# Fitting a minibinder to a Eubacterium head fiber protein

The target is a head fiber protein from Eubacterium, or possibly one domain of it. Its binding site combines a helical surface with an adjoining loop, and the binder is a 93-residue minibinder that meets both with two helices. All structures and outcomes here are computed predictions, untested at the bench.

Target sequence: MLSISTQKACKIIKALGGNPDALPDRMPETLLDETVRLISESAGGSSYVLPAATAQALGGVKKAAAVADLSDAPTKENFNALLASLRAAGILSE

Starting binder: GPSDDDNARNPNGLIRRHKRIARRALAKARRALKKLSRAEKIVKRDIKALKALPNKSPAAKALLARDLKILKNIKKNKKRIKKAIKLLKEEIA

Each design is compared with the reference, the best design so far, which is initially the starting binder. Mutations carry forward only when a design becomes the reference. Residues belong to the binder unless marked as the target's.

## The two binder helices

What does L36Y + D46G + I81V do, given that L36 and D46 in helix 1 respectively touch target S46 and hydrogen-bond to target Y48, while I81 in helix 2 touches target S42?

The design underperforms in silico, and the binder cannot be placed reliably. Glycine may weaken the helix as well as removing a hydrogen bond, but no single mutation can be blamed.

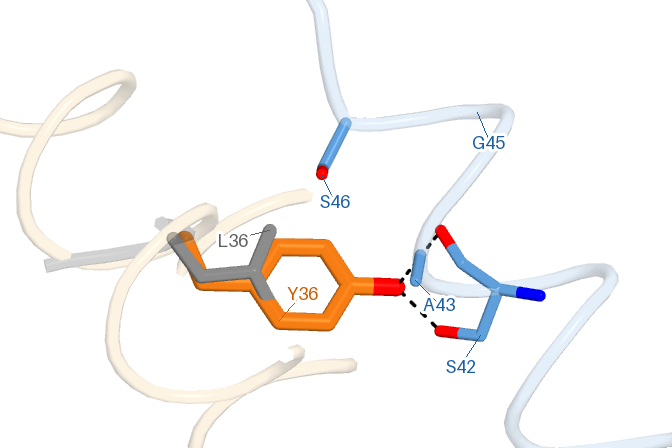
L36Y near target S42, A43 and S46, with the old side chain gray, the new one orange and target residues blue. Each close-up shows one of several predicted models, with close polar atoms joined by dashes; a bond that most other predictions lack is treated as absent in the text.

A25, in helix 1, only grazes target V36 and I39. What follows from A25I?

Predicted affinity is higher, and this becomes the reference. I25 rests against target L32, probably filling hydrophobic space that alanine leaves open. The gain comes although H18 loses contact with target P28, and E91 with target K8.

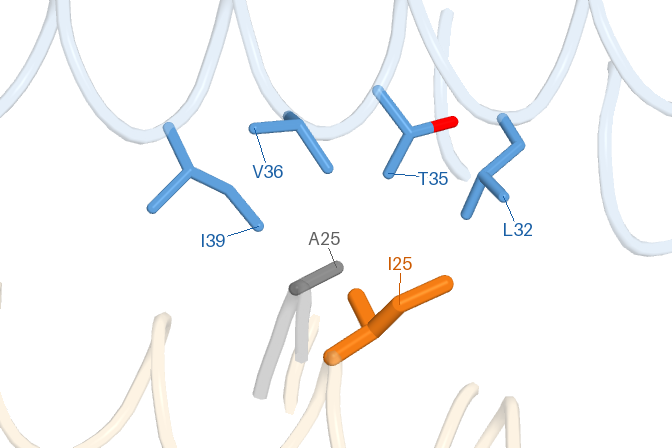
A25I with target L32, T35, V36 and I39.

R80, in helix 2, lies against target A15, L16 and G17. How does R80W fare?

The mutation is predicted to be harmful. No dependable binding arrangement emerges, so the cause is uncertain; a rigid, uncharged ring may substitute poorly for a flexible, charged chain.

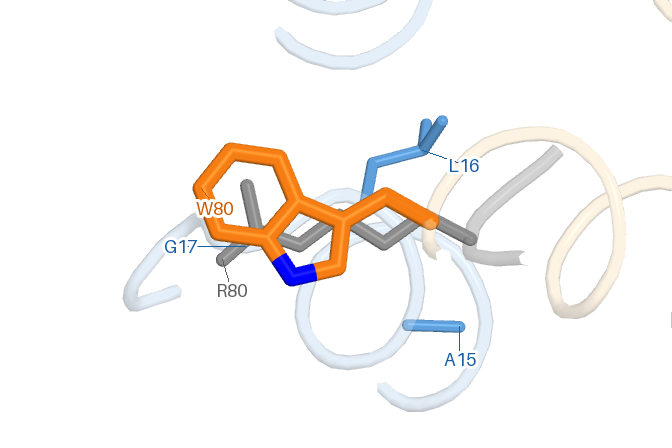
R80W beside target A15, L16 and G17.

In helix 1, K28 contacts target V36 and A39 contacts target S46; in helix 2, E91 skims target S5 and K8. What happens with K28F + A39Q + E91Y?

This design outperforms the reference in silico and replaces it. The binder shifts: F28 meets target V36, I39 and S40, Y91 meets target S5, K8, A9 and I12, and Q39 brushes the region around target S47. H18 gains contacts with target P28, E29 and L32, while R80 leaves target G17 and I81 leaves target I39. The rings plausibly bury more surface, though the mutations' contributions cannot be separated.

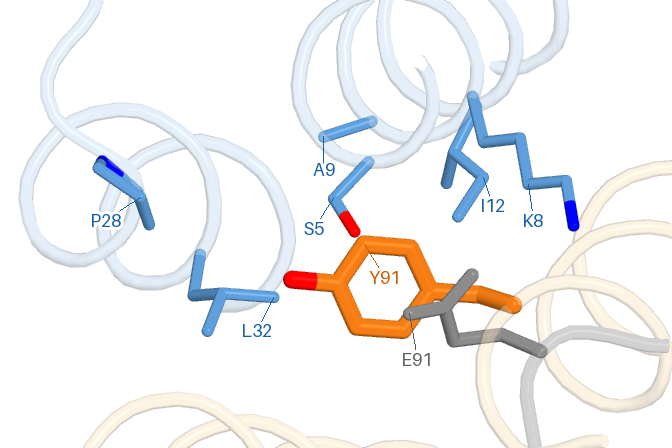
E91Y near target S5, K8, A9 and I12, with the old binder overlaid on the new pose.

I21, in helix 1, sits against target L32. How does I21R compare?

Predicted affinity is higher, making this the new reference. R21 keeps the contact with target L32 and adds a salt bridge to target D33, while R80 picks up target A15. Arginine likely suits this spot because its hydrocarbon stem packs while its tip pairs with the acid.

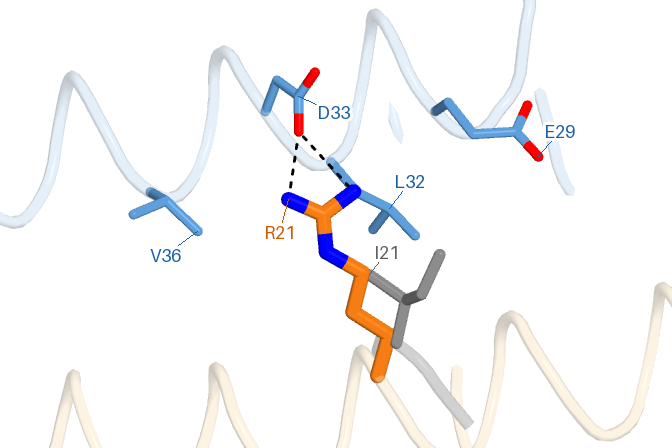
I21R with target E29, L32, D33 and V36.

R80 now touches target A15 and L16. What is the effect of R80K?

The mutation is predicted to be harmless, but brings no gain, so R80 stays. K80 touches only target L16. Taken with the tryptophan result, this suggests that flexibility or positive charge matters more than arginine itself.

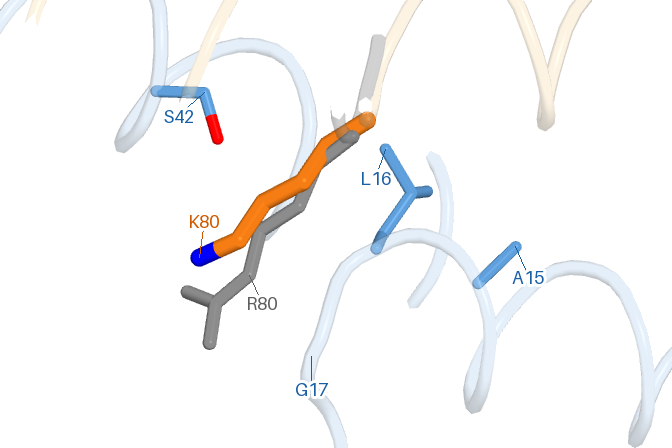
R80K near target A15, L16 and G17.

## The target's loop and its surroundings

Binder L50, in helix 1, has no consistent partner on the target. Does L50F change anything?

Predicted affinity is about the same, and the reference stands. F50 only grazes target L50 and L58, probably too lightly to matter.

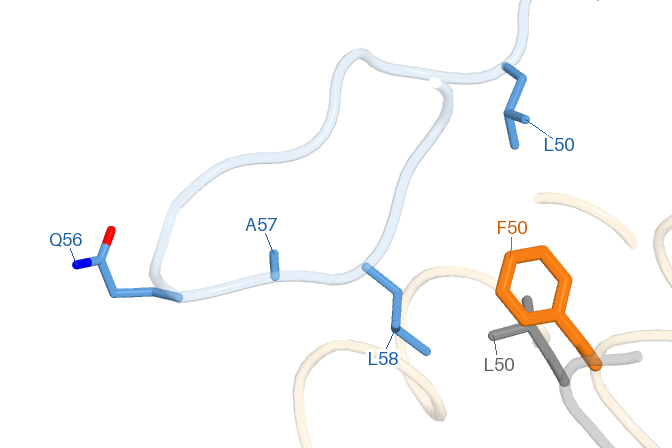
Binder L50F near target L50, Q56 and L58.

V43, in helix 1, leans on target Y48. What comes of V43Q?

The design ties with the reference in silico and is not kept. The binder shifts, Q43 finds no lasting contact, and R80 loses target A15. Valine's contact appears dispensable, perhaps because other residues also surround target Y48.

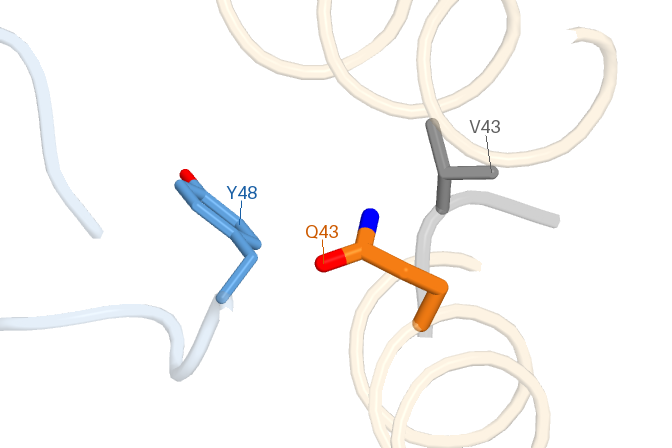
V43Q beside target Y48.

In helix 2, L63 touches target P51, N73 has no regular partner, and A84 touches target L16. How does L63V + N73H + A84W perform?

Predicted affinity is far lower, and no reliable placement is found. Tryptophan may be too large for the space beside target L16, but the other mutations could contribute.

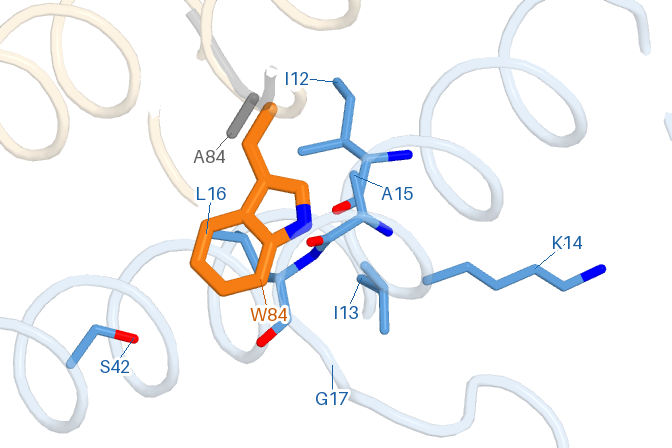
A84W near target I12, A15 and L16, with the variant overlaid on the earlier pose.

I70, in helix 2, rests on target Y48. What does I70F do?

Predicted affinity hardly moves, so I70 stays. F70 spans target S46, S47 and Y48, and hydrogen bonds appear from K35 to target S47 and from D67 to target Y48. These added contacts do not explain the unchanged result.

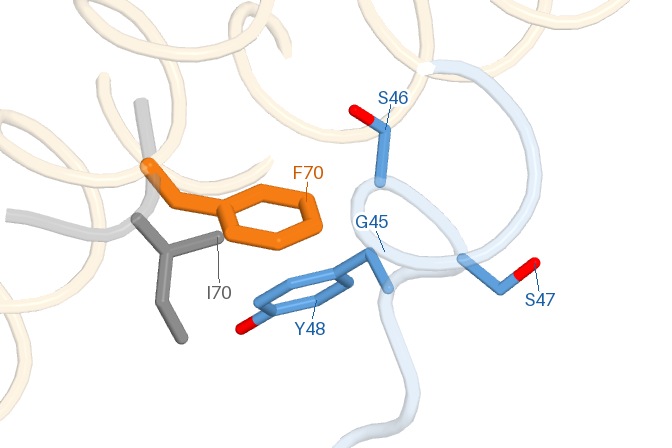
I70F with target S46, S47 and Y48.

N73, in helix 2, makes no sustained contact. How does N73Y compare?

It is predicted to be harmless, without displacing the reference. Y73 just brushes target G45, suggesting a position at the rim of the interface.

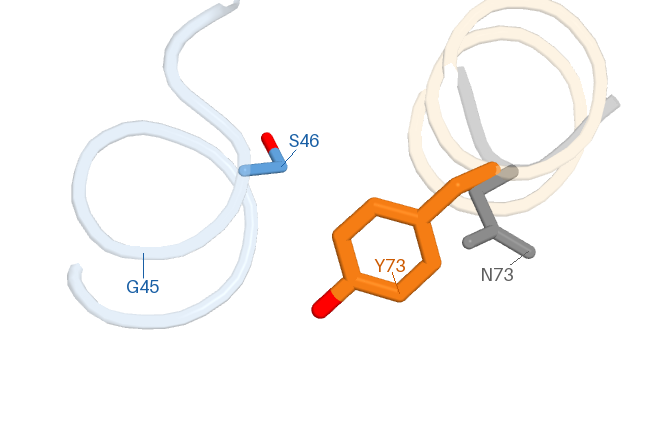
N73Y near target G45 and S46, with the old binder overlaid on the new pose.

## Along binder helix 1

R21 touches target L32 and forms a salt bridge with target D33. What happens with R21E?

The design underperforms in silico. E21 still touches target L32 but puts a negative charge close to target D33. Attraction turning into repulsion is the likely cause, consistent with arginine's earlier advantage over isoleucine.

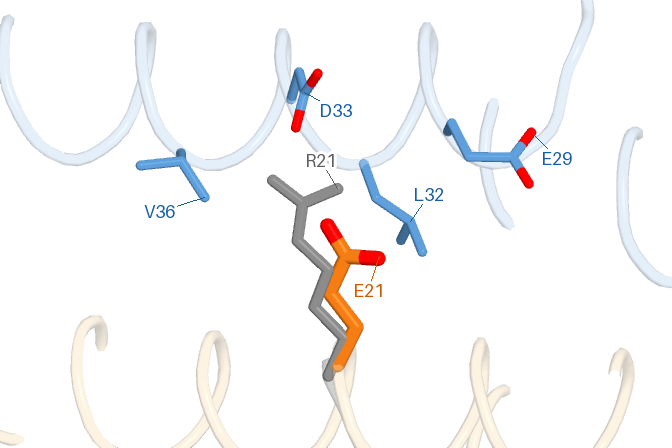
R21E with target E29, L32 and D33.

A32 lightly touches target I39 and A43. What follows from A32S?

Predicted affinity is essentially unchanged, and alanine stays. S32 makes the same faint contacts, so either small side chain seems to fit.

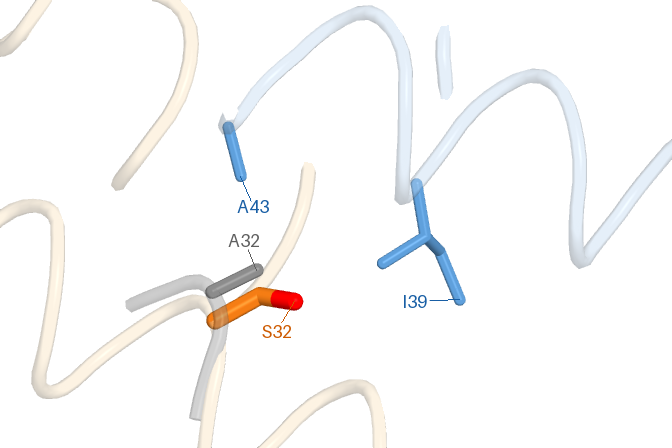
A32S beside target I39 and A43.

H18 lies against target P28 and L32 and hydrogen-bonds to target E29. How does H18N fare?

It roughly matches the reference in silico and is not adopted. N18 retains only the contact with target L32, which suggests that histidine's hydrogen bond is not essential.

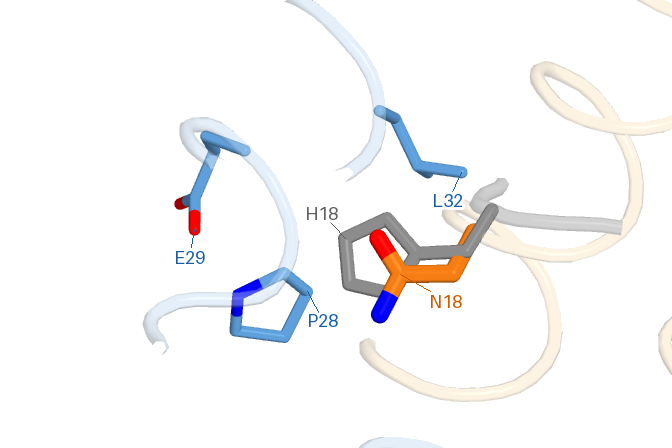
H18N with target P28, E29 and L32.

A29 makes only glancing contact with target I39. What is the effect of A29Y?

The mutation is predicted to be very harmful. Y29 contacts target I12, T35 and I39, with a hydrogen bond to that threonine. Elsewhere, R21 loses target L32, Y91 gains it, and I81 trades target S42 for target I39. The new contacts alone do not explain the drop; the ring may act as a wedge that disturbs the surrounding fit.

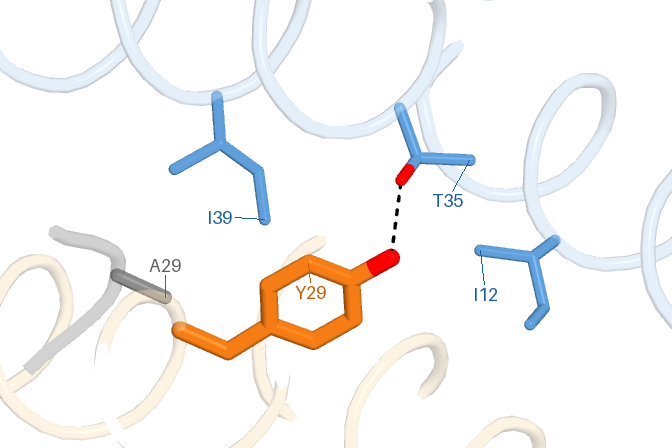
A29Y with target I12, T35 and I39.

D46 hydrogen-bonds to target Y48. What does D46Y bring?

Predicted affinity stays about level, so the reference holds. Y46 lies against target Y48 and L50, L53 reaches target L58, and S57 hydrogen-bonds to the backbone of target Q56. These contacts may simply offset the lost bond.

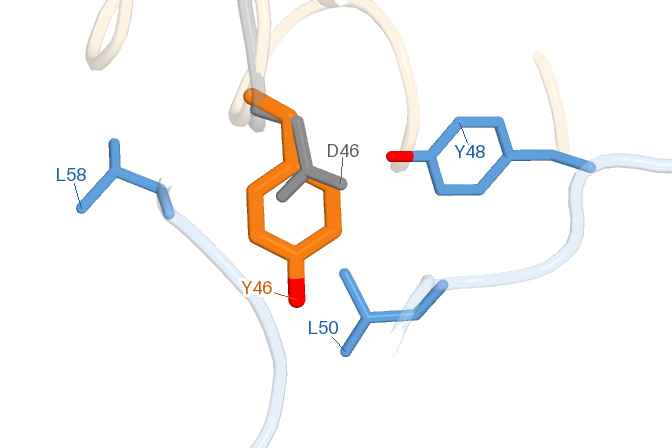
D46Y near target Y48, L50 and L58.

H18 still meets target P28 and L32 and bonds to target E29. How does H18F compare?

Predicted affinity is lower. F18 keeps the packing but lacks the hydrogen bond. R80 loses target A15, while Y91 loses target A9 and gains a hydrogen bond to target S5. Since asparagine also gives up the bond to target E29 without penalty, phenylalanine's bulk or lack of polarity is the likelier problem.

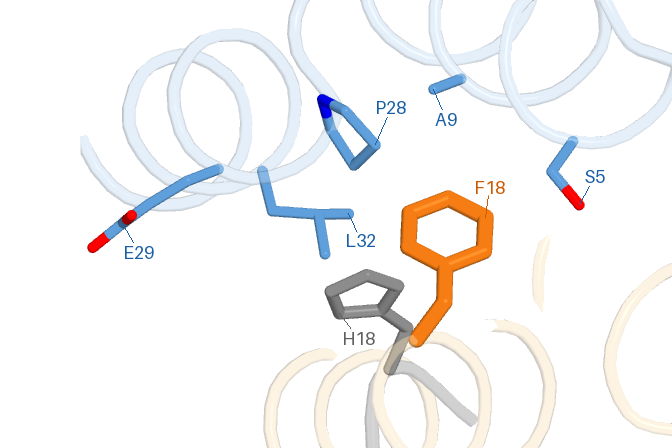
H18F with target S5, P28, E29 and L32.

F28 covers target I39 and S40 in the reference. What happens with F28L?

The swap is predicted to be harmless, and F28 is retained. L28 contacts target V36 and I39, suggesting that a hydrophobic side chain serves here without being aromatic.

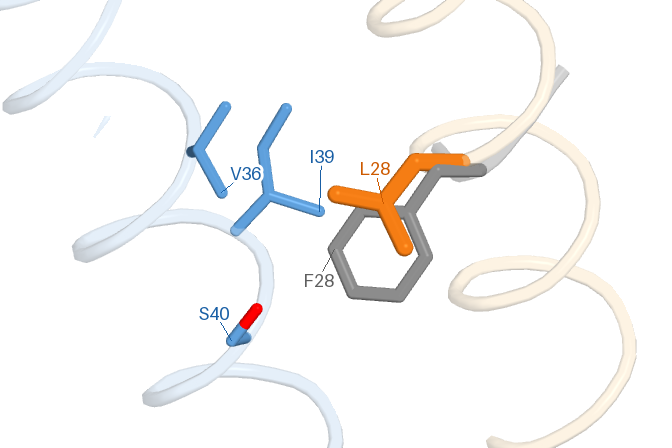
F28L beside target V36, I39 and S40.

## The whole interface

The best design carries I21R + A25I + K28F + A39Q + E91Y. It far outperforms the starting binder in silico, and its interface is predicted with confidence.

Final binder: GPSDDDNARNPNGLIRRHKRRARRILAFARRALKKLSRQEKIVKRDIKALKALPNKSPAAKALLARDLKILKNIKKNKKRIKKAIKLLKEYIA

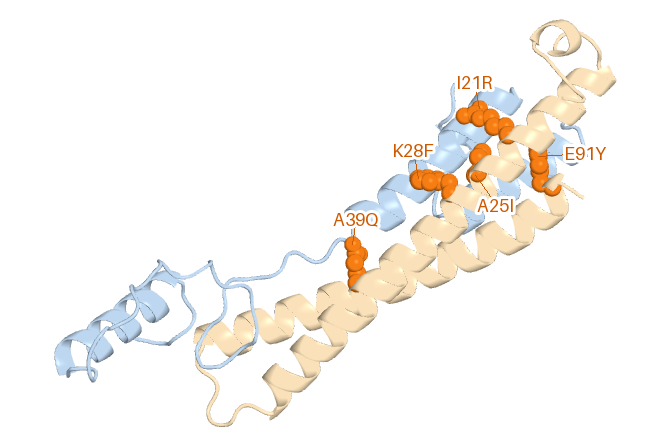
The final complex, with the target pale blue, the binder pale orange and side chains changed from the start as orange spheres.

The predictions favor arginine at binder position 21, opposite target D33, and a hydrophobic side chain such as isoleucine at 25, against target L32 and V36. Each is supported by a single mutation. F28, Q39 and Y91 are supported only as a group: in the final model, F28 covers target I39, Q39 hydrogen-bonds to target S47, and Y91 lies along the target helix from S5 to I12. Leucine serves about as well at 28.

The predictions also favor a polar residue at 18, a flexible positive one at 80, and a small one at 29 and possibly 84. I42, V43, D46 and I70 surround target Y48, where the single mutations tried bring no predicted gain. The choices to avoid are a negative charge at 21 and bulky aromatic replacements at 18, 80 and especially 29, where extra contacts come with much lower predicted affinity.